# Single substitutions in a nanobody directed at a DUF3143 protein

The target is a DUF3143 domain-containing protein from Cyanobacteriota.

Target sequence: MAQLTPQSPLYNFPLPEIEAWLKKMGCDQNPQELNCWYVKKGNWEAEITLDIEDICVSYLNAGADGSDIKRAFPYSLSRQDIEDAVFSGP

Starting nanobody (VHH), numbered sequentially along the chain: DVQLVESGGGLVQPGGSLRLSCAASGFTFSSYSMGWFRQAPGKEREFIGGIFRSGGSAYYAVSVKGRFTISRDNSKNTLYLQMNSLRPEDTAVYYCAAKKSNIAFRDETIDYWGQGTLVTVSS

The two are predicted to dock like this:
């Protein structure tokens, strides 16, 4: 079996590896909703939800009017592409 | 000279559909990530969705997920946006964008912009 790489689609990763990856990126799991994660970086913060078809990312108060900016990333994208897009900020 | 030329905009009823095209020239199309943005009057430009140069699926703003589909045809140097179930809030100038890097689609990461095509959704 080929080893998973950052270029592998995210749907090939078992959930424990996705969770370990999120922790490594600085995210904290919501103890009340286990598919929901939170991350705070220097000048932005986001809620990350592991939904059935995609990862939904809500950048909190990131819009010019104070609204959230929300994006959906399908699990068919590579882990590296999702990492680059999500953690570079809104 | 690099050019991105959008077409296909126009007036459409709510619930209708439109397909936008973006013809690219002056650069190696397959080496660029491509995306769509829009700007409604009086609003800042917002990201709609994009396709990385690495290939794979497109990703989207939640507001358009399930209604809009982005595709690219590298043999024709063309990016497409299929818009279905259009709503009045989709009224905006739509811009094609190209970036070399795999970083997120943000205004400051875009290498080339198109001139825009107007979409009006009016009841």
């Amino acid at each position: 079996m080929a080893q998973l790489t950052p270029q592998s689609p995210l749907y090939n990763f078992p959930l424990p590896e996705i969770e370990a990856w999120l922790k490594k990126m600085g995210c904290d799991q919501n103890p009340q909703e286990l598919n929901c994660w939170y991350v705070k970086k220097g000048n932005w913060e986001a809620e990350i939800t592991l939904d059935i078809e995609d990862i939904c990312v809500s950048y909190l108060n990131a819009g010019a009017d104070g609204s959230d900016i929300k994006r959906a990333f399908p699990y068919s994208l590579s882990r590296q592409d999702i990492e680059d897009a999500v953690f570079s900020g809104p | 000279d690099v050019q991105l030329v959008e077409s296909g905009g126009g007036l459409v009823q709510p619930g209708g559909s439109l397909r936008l095209s973006c013809a690219a020239s002056g650069f190696t199309f397959s080496s660029y990530s491509m995306g769509w943005f829009r700007q409604a009057p009086g609003k800042e430009r917002e990201f709609i969705g994009g396709i990385f140069r690495s290939g794979g699926s497109a990703y989207y703003a939640v507001s358009v997920k399930g209604r809009f589909t982005i595709s690219r045809d590298n043999s024709k140097n063309t990016l497409y946006l299929q818009m279905n179930s259009l709503r009045p809030e989709d009224t905006a100038v739509y811009y094609c964008a190209a970036k070399k890097s795999n970083i997120a689609f943000r205004d400051e990461t875009i290498d080339y912009w198109g001139q825009g095509t107007l979409v009006t959704v009016s009841s």

All structures and outcomes below are computed predictions, and none is confirmed by experiment.

## 1. Ala104 to Gly

Against the starting design, Ala104 to Gly in CDR3 is predicted to win on binding. Alanine rests against target Ala85 and forms a backbone hydrogen bond with target Ser88, whereas glycine retains only the bond. The gain may therefore come from extra room or backbone freedom in the loop. This variant becomes the baseline.

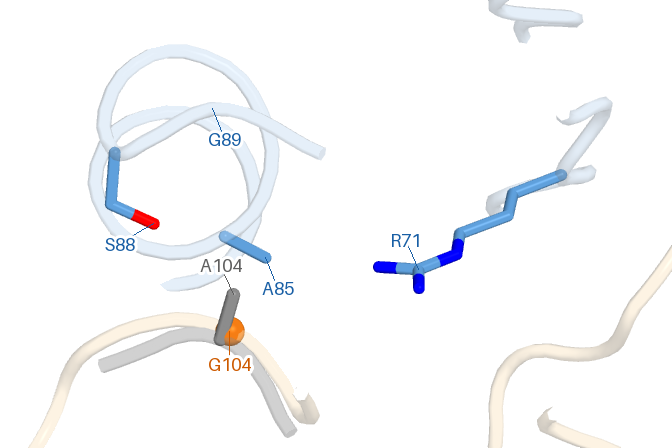
Ala104 to Gly near target Arg71, Ala85, Ser88 and Gly89, with the old residue gray, the new one orange and the target's residues blue. Throughout, dashed lines are the polar contacts of just the one model drawn; a bond that most other predictions lack is treated as absent in the text.

## 2. Phe52 to Arg

Once Phe52 in CDR2 becomes Arg, the binder is expected to grip the target far more loosely than the baseline does. The phenyl ring lies against target Asp81 and Ala85, but the arginine variant cannot be placed reliably. A possible charge pair with that aspartate apparently cannot replace the ring's fit. Phe52 stays.

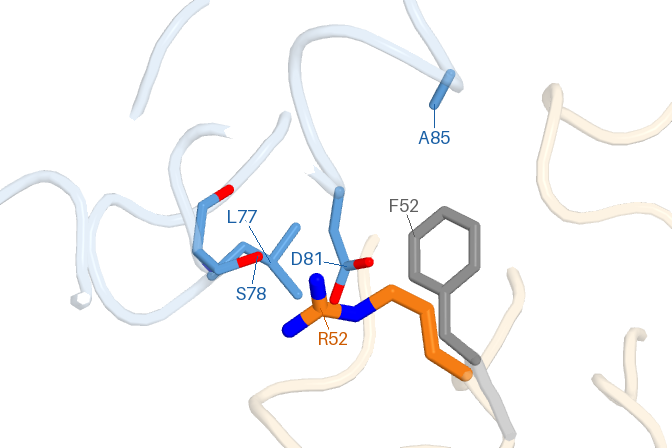
Phe52 to Arg, with the variant laid onto the earlier design's pose near target Leu77, Ser78, Asp81 and Ala85.

## 3. Ile103 to Leu

Modelled binding strength for the Ile103 to Leu variant seems higher than for the baseline. Both isomers at this CDR3 position touch target Ser88, so the contacts do not explain the gain. Leucine branches farther from the backbone, which may suit the loop better. Leu103 joins Gly104 in the baseline.

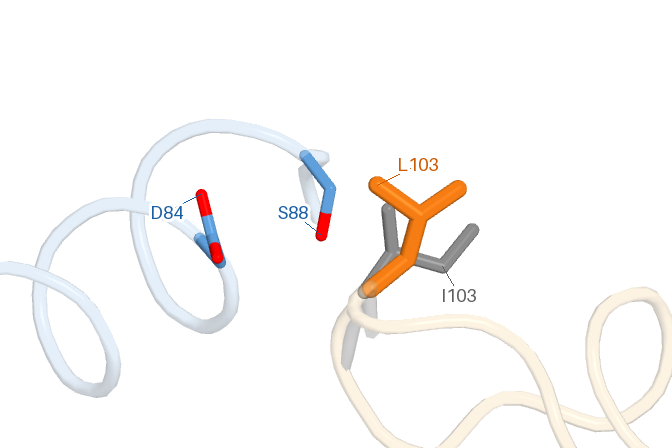
Ile103 to Leu beside target Asp84 and Ser88.

## 4. Gly104 to Ala

The Gly104 to Ala variant should, by prediction, bind less tightly than the baseline. The restored methyl group meets target Ala85, and the backbone bond to target Ser88 persists. However, binder Leu103 loses contact with that serine, and binder Phe105 loses its backbone hydrogen bond to target Arg71. Even a small side chain here seems to disturb its neighbours, and Gly104 is kept.

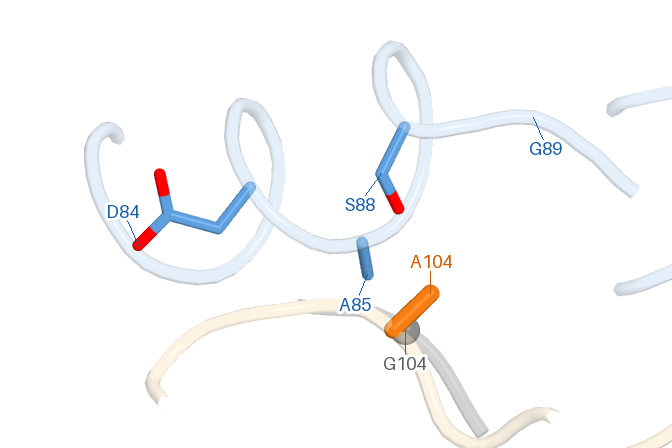
Gly104 to Ala with target Asp84, Ala85, Ser88 and Gly89.

## 5. Phe52 to Asp

With Phe52 to Asp in place, computed binding is much weaker than for the baseline. The ring's contact with target Asp81 gives way to no lasting interaction, and binder Ser54 loses its hydrogen bond to the same residue. Repulsion between carboxylates plausibly adds to the cost of removing the ring. The baseline is unchanged.

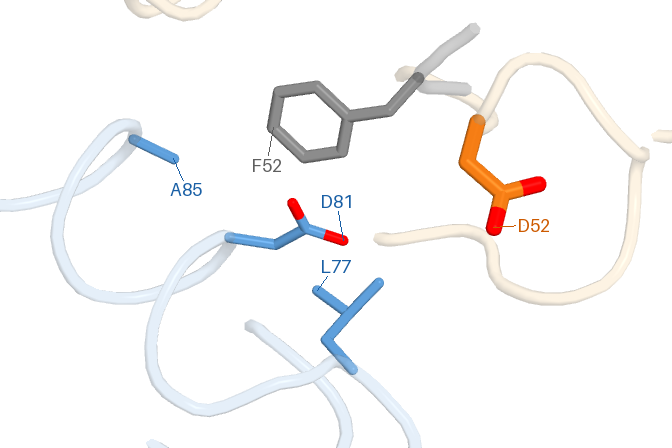
Phe52 to Asp near target Leu77, Asp81 and Ala85.

## 6. Gly104 to Ile

Gly104 to Ile makes predicted binding far weaker. The backbone hydrogen bond to target Ser88 disappears, and isoleucine finds no consistent partner. Elsewhere, binder Phe52 reaches target Leu77, binder Asn102 hydrogen-bonds to target Asp81, and binder Phe105 meets target Arg71. These gains suggest an interface shifting to accommodate the bulk without making up the loss. Gly104 remains.

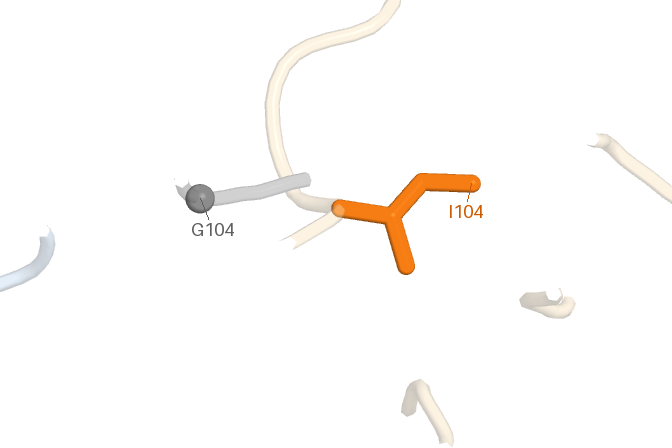
Gly104 to Ile, with the old binder laid onto the new pose and no target residue close enough to draw.

## 7. Leu103 to Phe

Compared with the baseline, Leu103 to Phe likely loses heavily on modelled binding. Phenylalanine touches target Ser88 as leucine does, leaving the loss unexplained by contacts. A broad, rigid ring may fit this position less well than an aliphatic chain. Leu103 is retained.

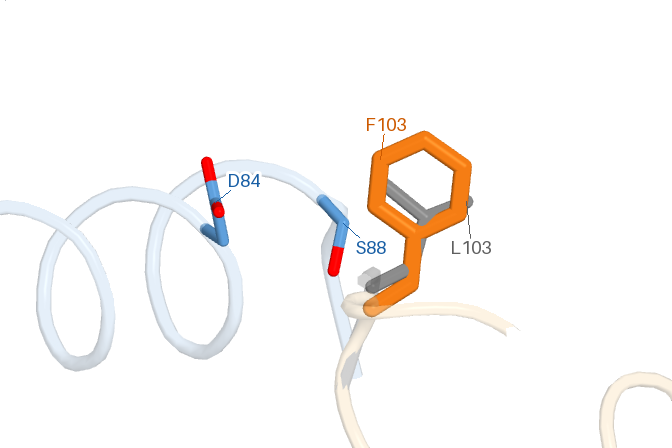
Leu103 to Phe beside target Asp84 and Ser88.

## 8. Phe52 to Ile

Once Phe52 is changed to Ile, the predicted grip is much looser than the baseline's. Where the ring rests on target Asp81, isoleucine only grazes that residue and target Leu77, and binder Ser54 loses its bond to the aspartate. CDR3 also rearranges: Asn102 gains contact with target Asp84, Leu103 trades target Ser88 for target Asp81 and Ala85, and Gly104 loses its bond to that serine. Hydrophobicity alone appears insufficient, and Phe52 stays.

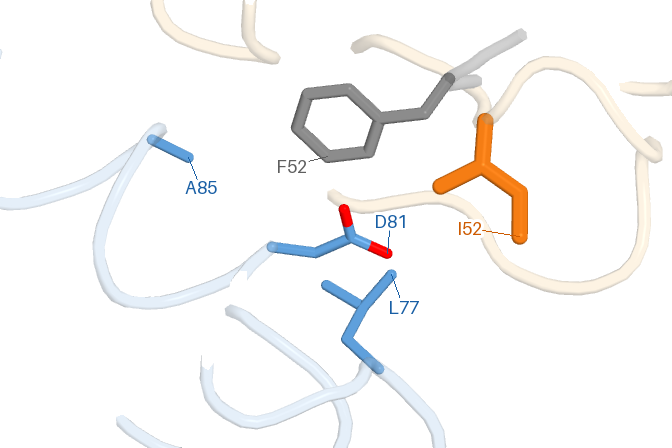
Phe52 to Ile with target Leu77, Asp81 and Ala85.

## 9. Gly104 to Ser

Computed binding strength for the Gly104 to Ser variant appears far lower than for the baseline. Serine keeps the backbone bond to target Ser88, touches target Ala85, and adds hydrogen bonds to target Ser88 and the backbone of target Gly89. Binder Phe52 also reaches target Leu77, but binder Arg106 loses a hydrogen bond to target Ser88. The added contacts apparently do not repay the cost of fitting a side chain here. Gly104 is kept.

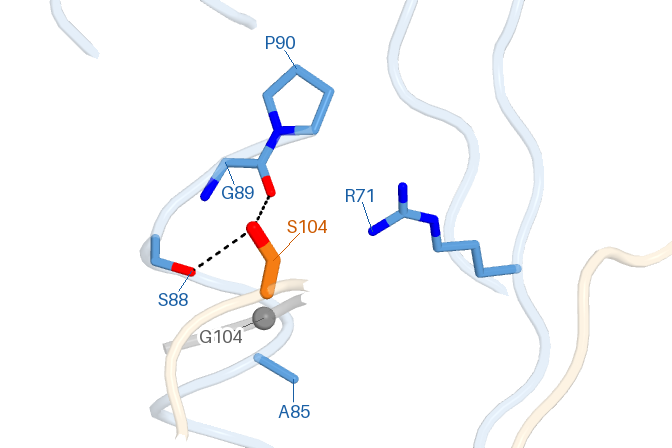
Gly104 to Ser among target Arg71, Ala85, Ser88, Gly89 and Pro90.

## 10. Asn102 to Arg

The Asn102 to Arg variant is expected to bind more tightly than the baseline. Asparagine at this CDR3 position scarcely reaches Asp84, on a target helix. Arginine lies against it and forms a salt bridge, so greater length and positive charge probably account for the gain. Arg102 enters the baseline alongside Leu103 and Gly104.

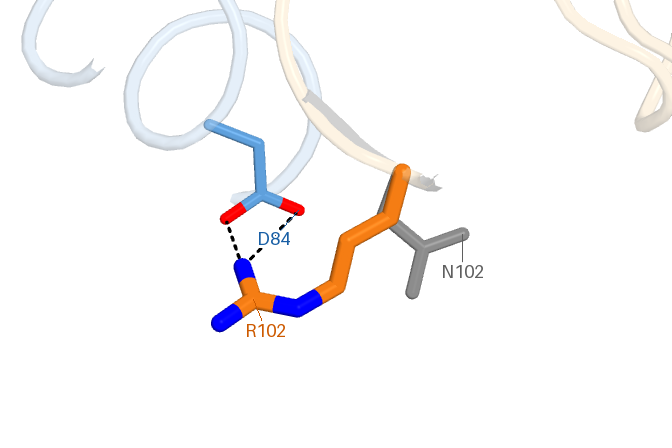
Asn102 to Arg beside target Asp84.

## 11. Tyr59 to Asn

With Tyr59 to Asn in CDR2, predicted binding is far weaker than for the baseline. Tyrosine covers a hydrophobic patch formed by target Phe73, Leu77 and Ala85, while the asparagine variant has no dependable bound position. A short polar amide is probably unable to cover this surface. Tyr59 remains.

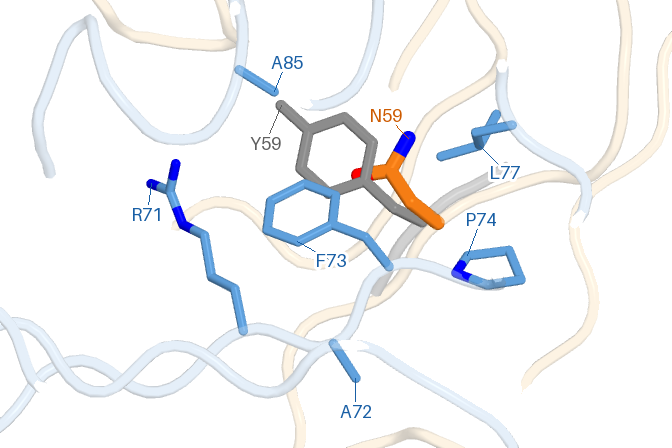
Tyr59 to Asn near target Arg71, Ala72, Phe73, Pro74, Leu77 and Ala85.

## 12. Arg102 to Lys

Arg102 to Lys leaves computed binding about the same. Lysine reproduces both the close contact and the salt bridge with target Asp84. This suggests that a long, positively charged side chain matters more than arginine's particular guanidinium group. The baseline keeps Arg102.

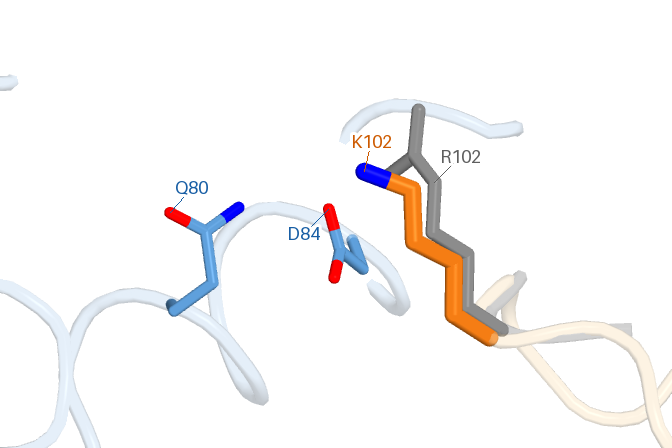
Arg102 to Lys with target Gln80 and Asp84.

## 13. Leu103 to Ile

Against the baseline, Leu103 to Ile is predicted to lose on binding by a wide margin. Contact with target Ser88 persists and offers no explanation. The reversal agrees with trial 3 and indicates that the preference for leucine holds with binder Arg102 present. Leu103 stays.

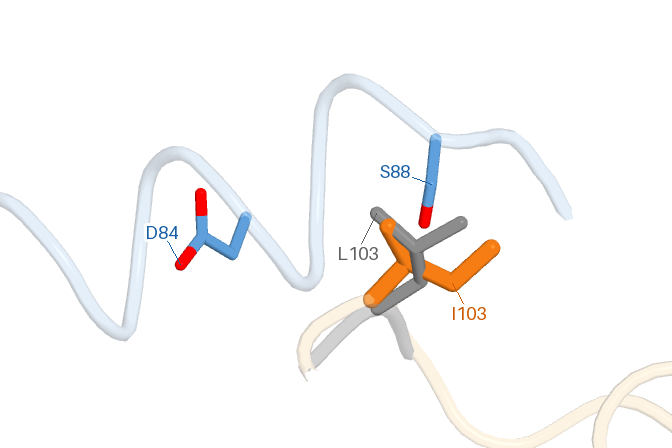
Leu103 to Ile near target Asp84 and Ser88.

## 14. Gly104 to Ile alongside Arg102

Once Gly104 becomes Ile in the Arg102 background, the binder is expected to hold the target far more loosely than the baseline does. Glycine's backbone bonds to target Ser88, whereas the variant's placement is too uncertain to assign contacts. As in trial 6, the loop seems unable to accept the bulk. The baseline is unchanged.

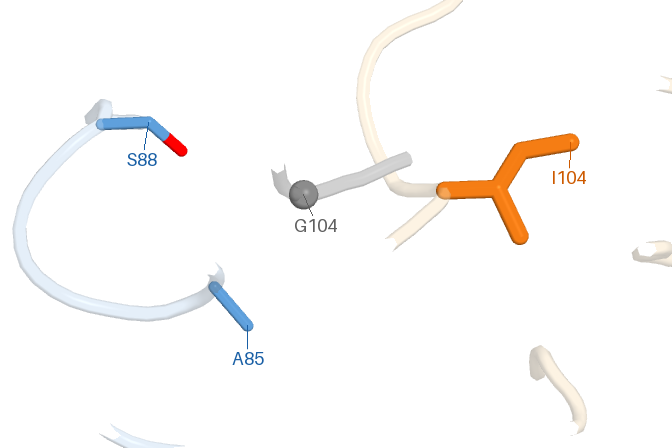
Gly104 to Ile, with the variant laid onto the earlier design's pose near target Ala85 and Ser88.

## 15. Phe52 to Gln

Predicted binding strength for the Phe52 to Gln variant seems lower than for the baseline. Glutamine gives up the ring's contacts with target Asp81 and Ala85 and makes no stable replacements, again suggesting that the ring's fit matters. The contacts do not show why this loss is milder than with Arg, Asp or Ile. Phe52 is retained.

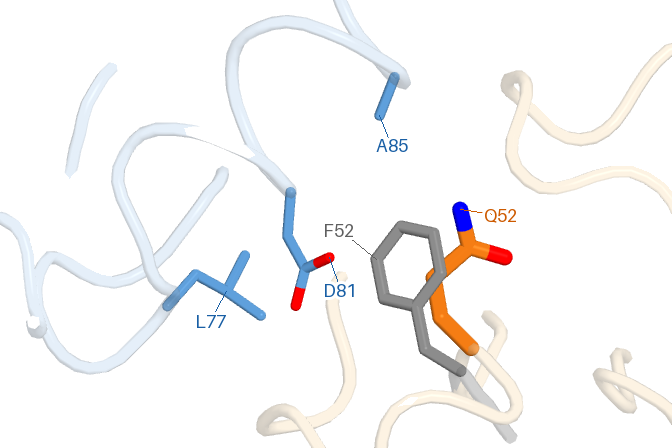
Phe52 to Gln beside target Leu77, Asp81 and Ala85.

## 16. Ala58 to Ile

The Ala58 to Ile variant should, as modelled, bind much less tightly than the baseline. Alanine at this CDR2 position only brushes target Pro74, and isoleucine adds just a glancing contact with target Leu77. Meanwhile, binder Ser57 loses its hydrogen bond to target Ser76, suggesting that the larger residue displaces its neighbour. Ala58 stays.

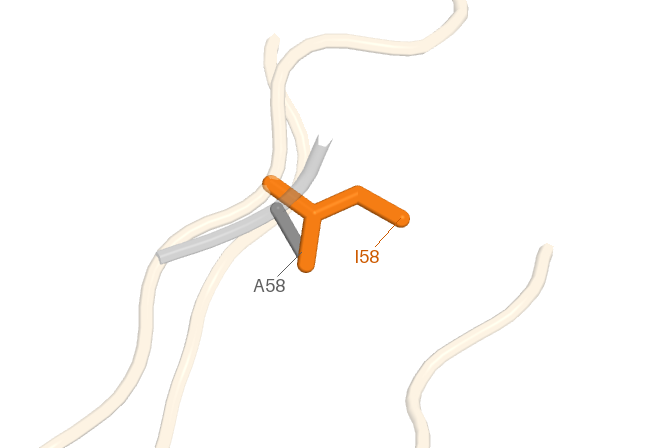
Ala58 to Ile, with no target residue near enough to draw.

## 17. Tyr59 to Phe

With Tyr59 to Phe in place, computed binding is weaker than for the baseline. The ring still sits against target Phe73 and Leu77 but no longer reaches target Ala85. Given the larger loss with asparagine, the ring probably does much of the work, with the hydroxyl extending its reach. Tyr59 is kept.

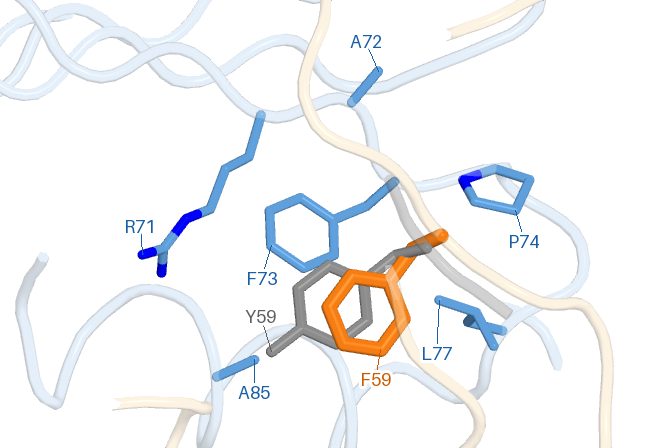
Tyr59 to Phe with target Arg71, Ala72, Phe73, Pro74, Leu77 and Ala85.

## 18. Arg102 to Phe

Arg102 to Phe makes predicted binding much weaker. Arginine pairs with target Asp84, whereas the phenylalanine variant yields no trustworthy bound arrangement. A nonpolar ring cannot form the salt bridge and is presumably a poor neighbour for the carboxylate. Arg102 remains.

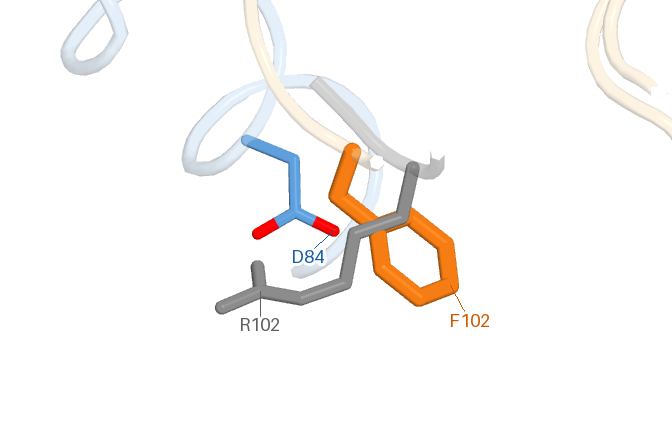
Arg102 to Phe near target Asp84.

## 19. Phe52 to Tyr

Relative to the baseline, Phe52 to Tyr likely loses substantially on computed binding. Tyrosine stays against target Asp81 and adds a hydrogen bond to its backbone, but contact with target Ala85 is lost. Binder Lys65 also gains contact with target Ala72. Accommodating the hydroxyl may move the ring from its preferred position. Phe52 stays.

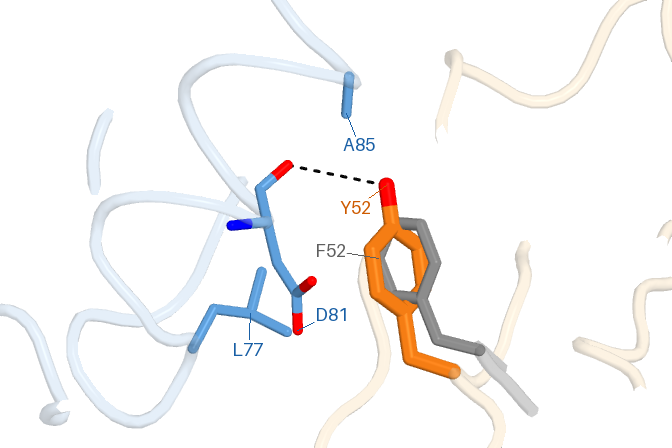
Phe52 to Tyr with target Leu77, Asp81 and Ala85.

## Final design and target preferences

The best design is the variant from trial 10, combining Asn102 to Arg, Ile103 to Leu and Ala104 to Gly. It is predicted to bind far better than the starting nanobody, and its interface is modelled with confidence.

Final sequence: DVQLVESGGGLVQPGGSLRLSCAASGFTFSSYSMGWFRQAPGKEREFIGGIFRSGGSAYYAVSVKGRFTISRDNSKNTLYLQMNSLRPEDTAVYYCAAKKSRLGFRDETIDYWGQGTLVTVSS

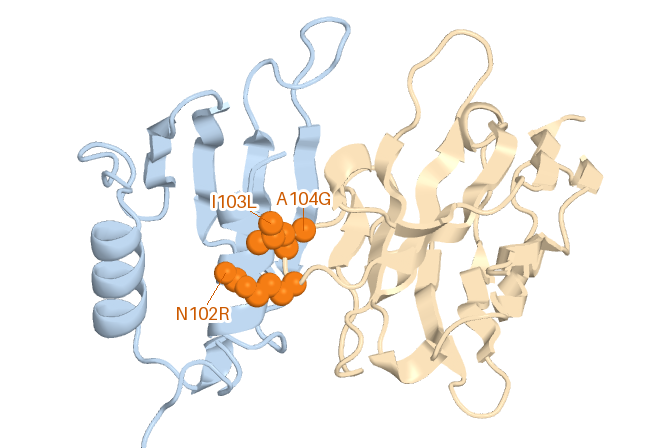
The whole final complex, with the target pale blue, the binder pale orange and the side chains that differ from the start as orange spheres.

In CDR3, the predictions favor a long, positive side chain at 102, either Arg or Lys, facing target Asp84. They favor leucine at 103, touching target Ser88, and glycine at 104, whose backbone bonds to the same serine. In CDR2, they favor phenylalanine at 52 against target Asp81 and Ala85, the small alanine at 58, and tyrosine at 59 over target Phe73, Leu77 and Ala85.

The rest of the interface involves positions that are never varied, so their preferences are unknown. Binder Ser57 hydrogen-bonds to target Ser76, and binder Arg106 bonds to target Ser88 while resting on target Pro90. In the framework, Tyr60 and Val62 pair backbone to backbone with target strand residues Ala72 and Lys70, respectively. Binder Glu44 contacts target Ala64, binder Phe47 lies against target Arg71, and binder Lys65 forms a salt bridge with target Asp54.

The predictions disfavor phenylalanine at binder positions 102 and 103, isoleucine at 58 and 103, and every replacement tried at 52, 59 and 104. Extra hydrogen bonds from serine at 104 or tyrosine at 52 accompany large predicted losses, so at these positions the target appears to reward precise fit over added contacts.